A helical lysine, its charge shared between aspartates of the binder, marks the site on the target, a DUF3077 domain-containing protein from Pseudomonas. The binder is a 119-residue nanobody (VHH). All structures and outcomes here are computed from predicted complexes and their interfaces, not measured.

Target sequence: MYSQPRHYPPGASKRFALEQNQRLFDKAFALQHAAYEMLERSDLDAETFSHYQALKTKAHNQAREAIEHLQLVDRDIA

Starting nanobody: QVQLVESGGGLVQAGGSLRLSCGASGTISSIVGIGWYRQASGKQRELVASIFRGGRTLYADSVKGRFTISRDNAKNTVYLQMNSLKPEDTAVYYCKADSKSDILNPDYWGQGTQVTVSS

Numbering is sequential along each chain, not an antibody scheme. The lysine is target Lys56, and its partners are Asp98 and Asp107 in the binder's CDR3 loop. Binder CDR1 and CDR2 cover target Tyr36, Leu39, Leu44 and Phe49. Each step mutates the current lead, the best binder so far.

## Step 1: Gly33→Ile

Binder Gly33, in CDR1, has no consistent target contact. Gly33→Ile leaves the predicted hold on the target about as it was, and the starting design remains the current lead. The isoleucine rests against target Leu39, Phe49 and Tyr52, and the backbone of binder Ser99 gains a hydrogen bond to target Lys56. Added contacts evidently do not guarantee improvement.

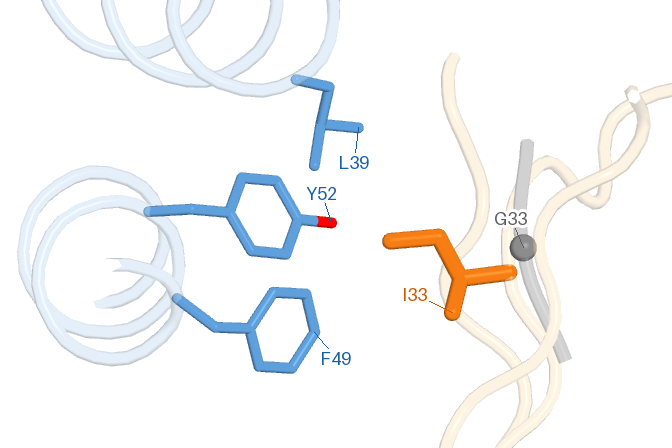
Gly33→Ile, with the old residue in gray, the new in orange, and target Leu39, Phe49 and Tyr52 in blue. Here and below, any dashes link polar atoms that lie close in one sampled model; only those that persist from model to model count as bonds in the text.

## Step 2: Ser50→Tyr, Leu58→Tyr, Leu104→Tyr

In CDR2, Ser50 grazes target Phe49, and Leu58 lies against Asp45 and Phe49. In CDR3, Leu104 contacts target Ala63 and Arg64, with a backbone hydrogen bond to His60. Predicted binding by this variant trails that of the current lead. No reliable pose emerges; the larger rings may crowd the interface, but none can be singled out.

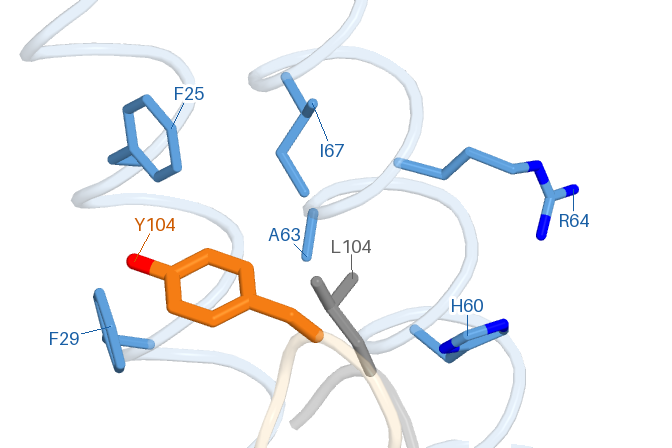
Leu104→Tyr with target Phe29, His60, Ala63, Arg64 and Ile67.

## Step 3: Ser99→Thr

Ser99, in CDR3, hydrogen-bonds through its backbone to target Tyr36. Relative to the current lead, Ser99→Thr makes the modelled interaction neither stronger nor weaker. Threonine keeps that bond and adds one to target Lys56. These are backbone contacts, so the extra methyl group probably contributes little.

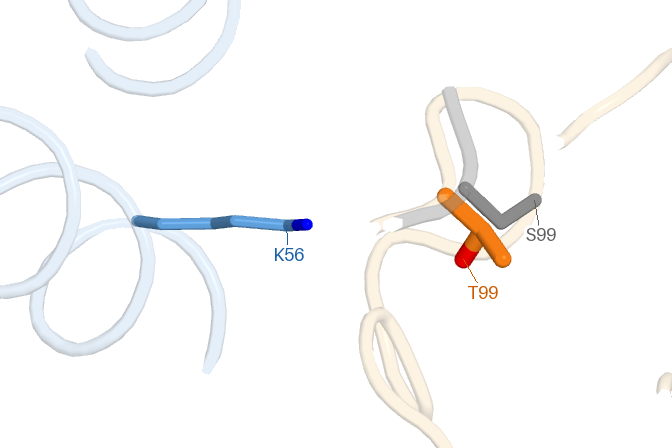
Ser99→Thr with target Lys56.

## Step 4: Val32→Ile, Lys100→Pro, Ser101→Leu

Val32, in CDR1, touches target Tyr36 and Leu39. In CDR3, Lys100 leans on the same tyrosine, while Ser101 has no lasting partner. For this variant, we would expect weaker binding than the current lead's. The complex is too uncertain to interpret, and the loss cannot be assigned to any one mutation.

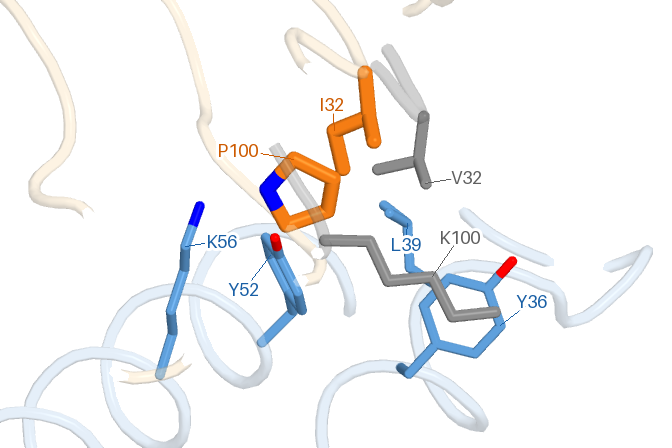
Val32→Ile and Lys100→Pro with target Tyr36, Leu39, Tyr52 and Lys56.

## Step 5: Val32→Leu, Lys100→Tyr, Ile103→Tyr

Binder Val32 and Lys100 both meet target Tyr36, the valine also reaching Leu39. Ile103, in CDR3, nestles among target Ala28, Phe29, Gln32, Ala59 and Ala63, with a backbone hydrogen bond to His60. The variant underperforms the current lead in computed binding, and its placement is unresolved. Tyrosine may be too large for the alanine-lined patch, although the other mutations could equally be responsible.

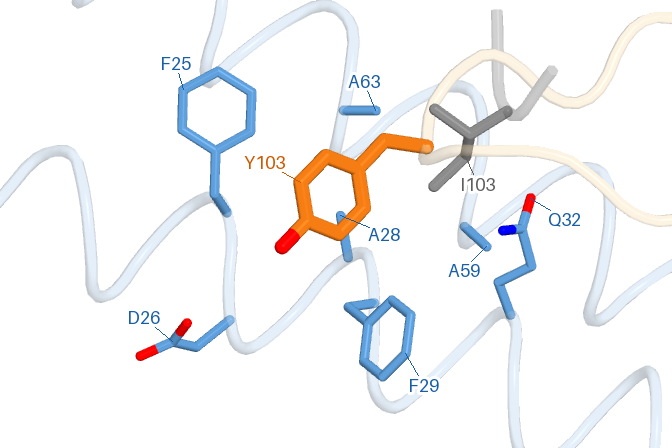
Ile103→Tyr with target Ala28, Phe29, Gln32, Ala59 and Ala63.

## Step 6: Val32→Tyr, Ser50→Val, Asp98→Glu

Binder Val32 contacts target Tyr36 and Leu39, and binder Ser50 brushes target Phe49. Asp98, in CDR3, packs against and hydrogen-bonds to target Tyr52 and forms a salt bridge with Lys56. The prediction for these mutations: essentially no change in binding.

The contacts nevertheless rearrange. The new tyrosine meets target Leu39, Phe49 and Tyr52, hydrogen-bonding to the last. The valine and glutamate both touch target Phe49, and the glutamate bonds to Gln53 in place of the aspartate's partners. Binder Phe52 loses target Leu39, and binder Arg56 loses its bond to target Arg41. Gains and losses plausibly cancel, and the variant is not kept.

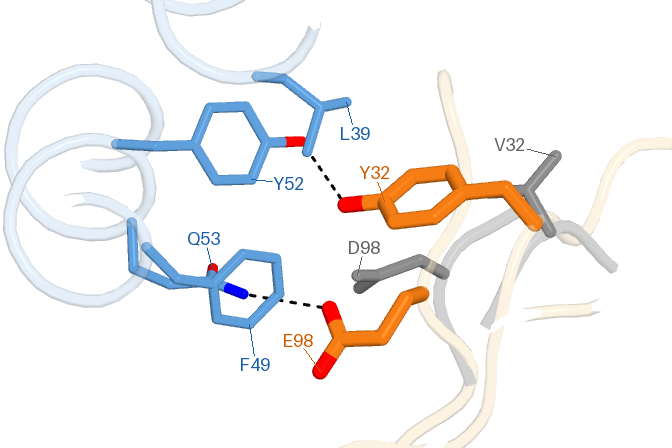
Val32→Tyr and Asp98→Glu, with the old binder superposed on the new pose, beside target Leu39, Phe49, Tyr52 and Gln53.

## Step 7: Asp98→Ile

Binder Asp98, the partner of target Tyr52 and Lys56, now changes alone. Asp98→Ile leaves the predicted hold far looser than the current lead's, with no dependable pose. An isoleucine side chain forms neither hydrogen bonds nor salt bridges. Since glutamate is tolerated in step 6 with different partners, the position likely needs a polar, perhaps acidic, group more than one particular pairing.

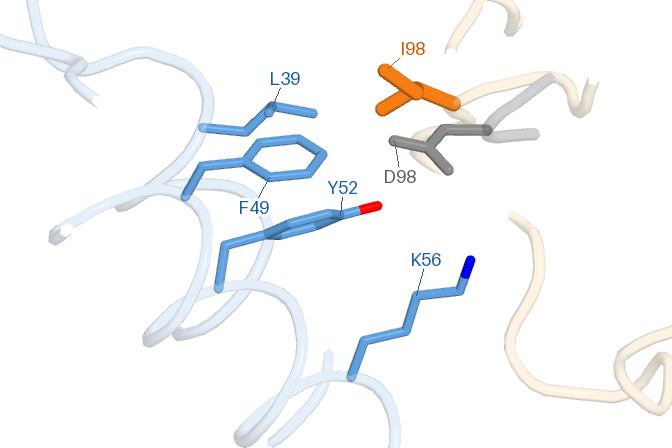
Asp98→Ile with target Leu39, Phe49, Tyr52 and Lys56.

## Step 8: Arg56→Asn, Lys100→Phe, Pro106→Asp

Arg56, in CDR2, hydrogen-bonds to the backbone of target Arg41 and touches Ser42 and Leu44. In CDR3, Lys100 contacts target Tyr36, and Pro106 meets target Lys56 through packing and a backbone hydrogen bond. Modelled binding by this variant resembles that of the current lead. The asparagine only skims target Leu39, Arg41 and Leu44, as the aspartate does His60. The phenylalanine covers target Gln32 and Tyr36, which may offset those losses.

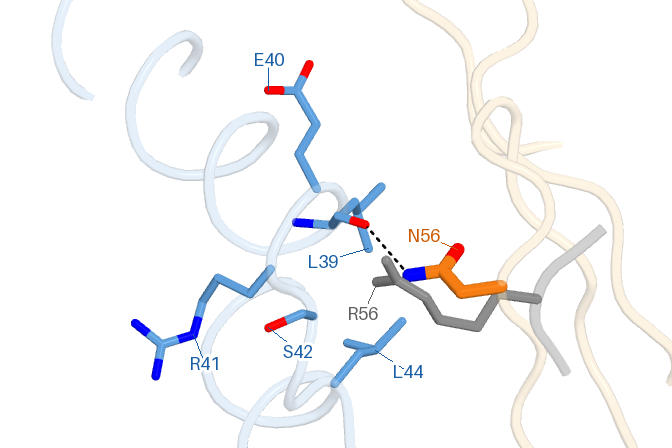
Arg56→Asn with target Leu39, Glu40, Arg41, Ser42 and Leu44.

## Step 9: Gly33→Ile, Lys100→Pro, Asp107→Gly

Binder Gly33 has no regular partner, Lys100 lies on target Tyr36, and Asp107 forms a salt bridge with target Lys56. Relative to the current lead, these mutations make the predicted interaction stronger, and all three are carried forward.

The isoleucine contacts target Leu39 and Phe49, and the proline sits against Tyr36, Leu39 and Tyr52. The glycine gives up the salt bridge, so nonpolar packing may outweigh that ion pair. Gly33→Ile is neutral alone and Lys100→Pro belongs to the weaker variant of step 4, which suggests that context matters.

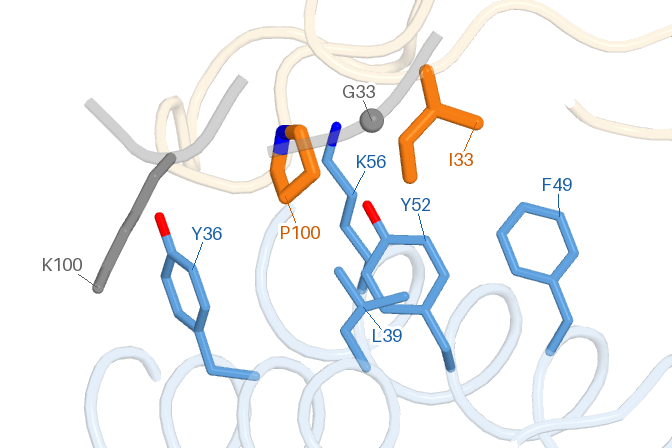
Lys100→Pro and Gly33→Ile with target Tyr36, Leu39, Phe49, Tyr52 and Lys56.

## Step 10: Ser101→Arg

In the current lead, the backbone of binder Ser101 hydrogen-bonds to target Gln32. For the Ser101→Arg variant, we would expect binding on par with the current lead's. Arginine preserves the bond and adds contact with target Tyr36. The backbone probably matters more than the side chain here, and serine stays.

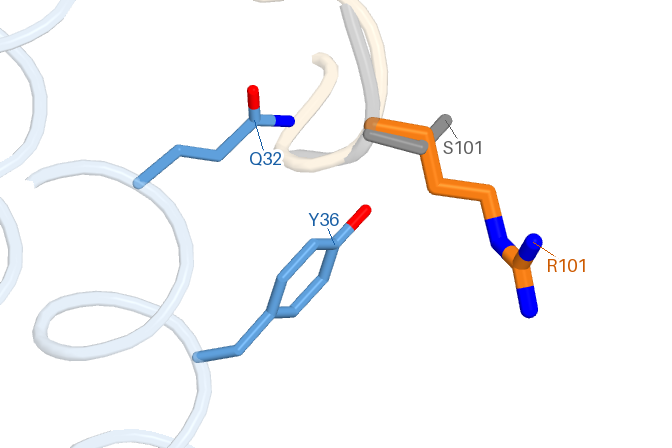
Ser101→Arg with target Gln32 and Tyr36.

## Step 11: Gly55→Asp, Asn105→Val, Pro106→Leu

Gly55, in CDR2, makes no persistent contact. In CDR3, Asn105 has a backbone hydrogen bond to target Lys56, and Pro106 now rests on target His60. The variant outperforms the current lead in predicted binding and replaces it.

The leucine spans target Lys56, Thr57 and His60, the valine retains the backbone bond, and the aspartate finds no steady partner. The backbone of binder Asp102 also gains a bond to target Lys56. Broader packing along the helix is a plausible cause, though no variant isolates it.

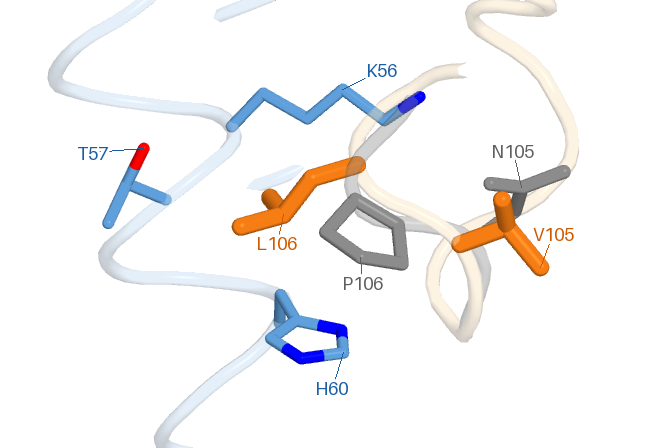
Pro106→Leu and Asn105→Val with target Lys56, Thr57 and His60.

## Step 12: Ile103→Leu

Binder Ile103 sits among target Ala28, Gln32, Ala59 and Ala63, its backbone bonded to His60. The computed result for Ile103→Leu: about the same binding, so isoleucine stays. Leucine trades target Ala28 for Phe29, while binder Leu104 loses its bond to target His60. The patch appears to accept either aliphatic isomer.

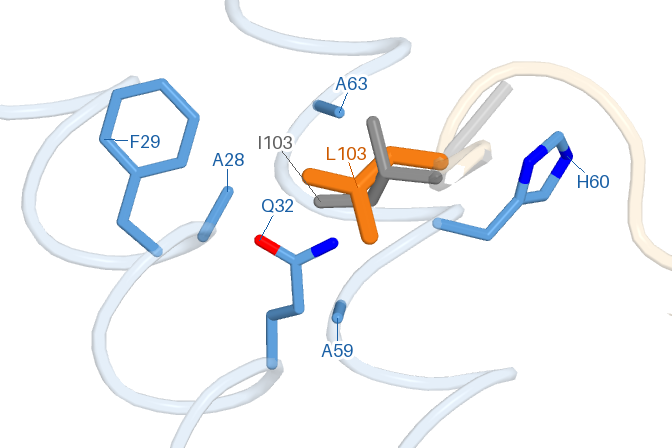
Ile103→Leu with target Ala28, Phe29, Gln32, Ala59, His60 and Ala63.

## Step 13: Ser50→Pro

Binder Ser50 makes only glancing contact with target Phe49. Ser50→Pro leaves the modelled hold much as it was and is not retained. Proline lies more fully against that ring, but binder Asp102 loses its bond to target Lys56 amid other shifts. Together with the valine of step 6, this suggests that compact side chains are tolerated here.

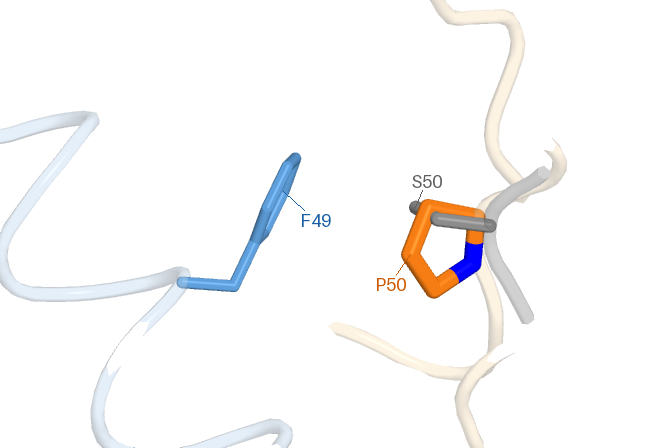
Ser50→Pro with target Phe49.

## Step 14: Phe52→Tyr, Leu58→His, Val105→Trp

In CDR2, Phe52 covers target Leu39, Leu44 and Phe49, and Leu58 touches target Asp45, Ala46 and Phe49. The backbone of binder Val105 bonds to target Lys56. Predicted binding by this variant falls far behind that of the current lead, and no trustworthy pose results. Polar groups may suit the nonpolar patch poorly, or tryptophan may disturb CDR3. Both variants that replace binder Leu58 fare worse, but neither changes it alone.

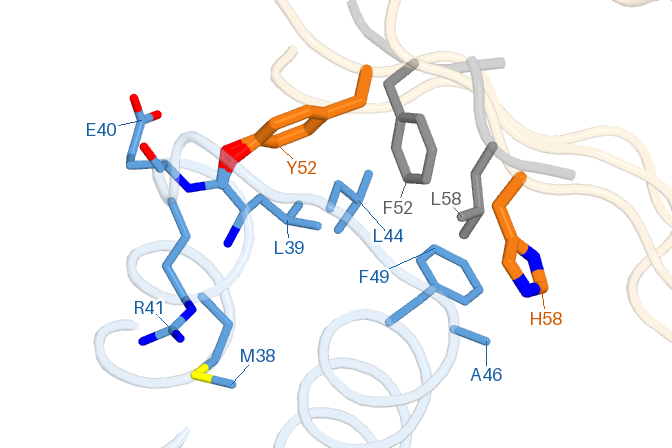
Phe52→Tyr and Leu58→His with target Leu39, Leu44, Ala46 and Phe49.

## Step 15: Ile103→Gly

Binder Ile103 still occupies the patch formed by target Ala28, Gln32, Ala59 and Ala63. Relative to the current lead, Ile103→Gly makes the computed interaction far weaker. The binder can no longer be placed with confidence. Glycine removes the side chain and adds flexibility; given that leucine is tolerated, this position probably serves as a hydrophobic anchor.

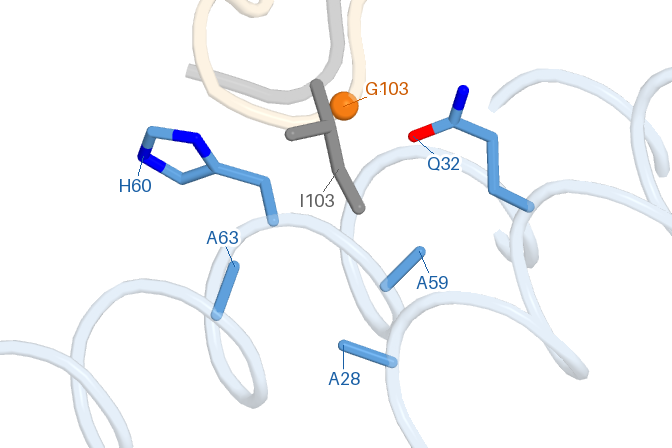
Ile103→Gly with target Ala28, Gln32, Ala59, His60 and Ala63.

## Step 16: Ser99→Asp

Binder Ser99 now hydrogen-bonds through its backbone to target Lys56. For the Ser99→Asp variant, we would expect stronger binding than the current lead's, and the mutation is kept. The backbone bond persists, and binder Ile103 gains contact with target Phe29. The aspartate's own contacts do not explain the improvement. Its charge may complement the lysine or shape the loop in a way that threonine, tried in an earlier background, does not.

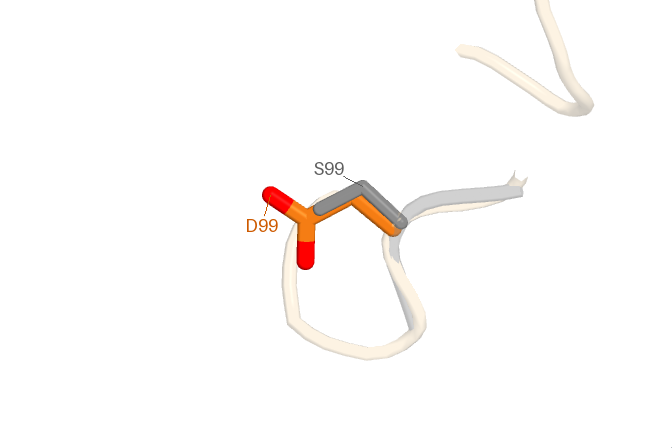
Ser99→Asp, with no target residue near enough to be drawn.

## The final design and the target's preferences

The best design comes from step 16 and is predicted to bind far better than the start. It carries Gly33→Ile, Gly55→Asp, Ser99→Asp, Lys100→Pro, Asn105→Val, Pro106→Leu and Asp107→Gly. Its interface is confidently modelled and includes a salt bridge from binder Arg53 to target Glu40.

Final sequence: QVQLVESGGGLVQAGGSLRLSCGASGTISSIVIIGWYRQASGKQRELVASIFRGDRTLYADSVKGRFTISRDNAKNTVYLQMNSLKPEDTAVYYCKADDPSDILVLGYWGQGTQVTVSS

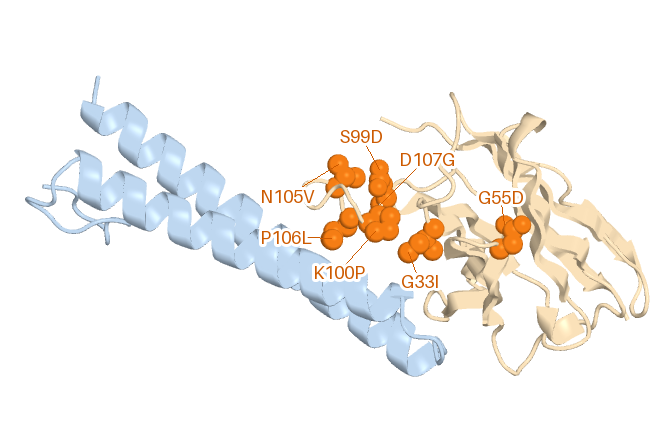
The final complex, with the target in pale blue, the binder in pale orange and side chains that differ from the start as orange spheres.

The predictions most clearly favor a medium-sized aliphatic residue at binder position 103, against target Ala59 and Ala63, and acidic residues at binder positions 98 and 99. Around these, the CDR3 backbone hydrogen-bonds to target Gln32, Tyr36, Lys56 and His60. With support only from combined mutations, they also favor nonpolar cover: binder Ile33, Phe52, Leu58 and Pro100 over target Tyr36, Leu39, Leu44, Phe49 and Tyr52, and binder Leu106 along the helix beside target Lys56.

The predictions argue against replacing the acid at binder position 98 with a hydrophobic group or removing the side chain at 103. Less certainly, they disfavor tyrosine at 103 and polar rings at 52 and 58. Extra contact at binder position 50 or 101 alone brings no predicted benefit.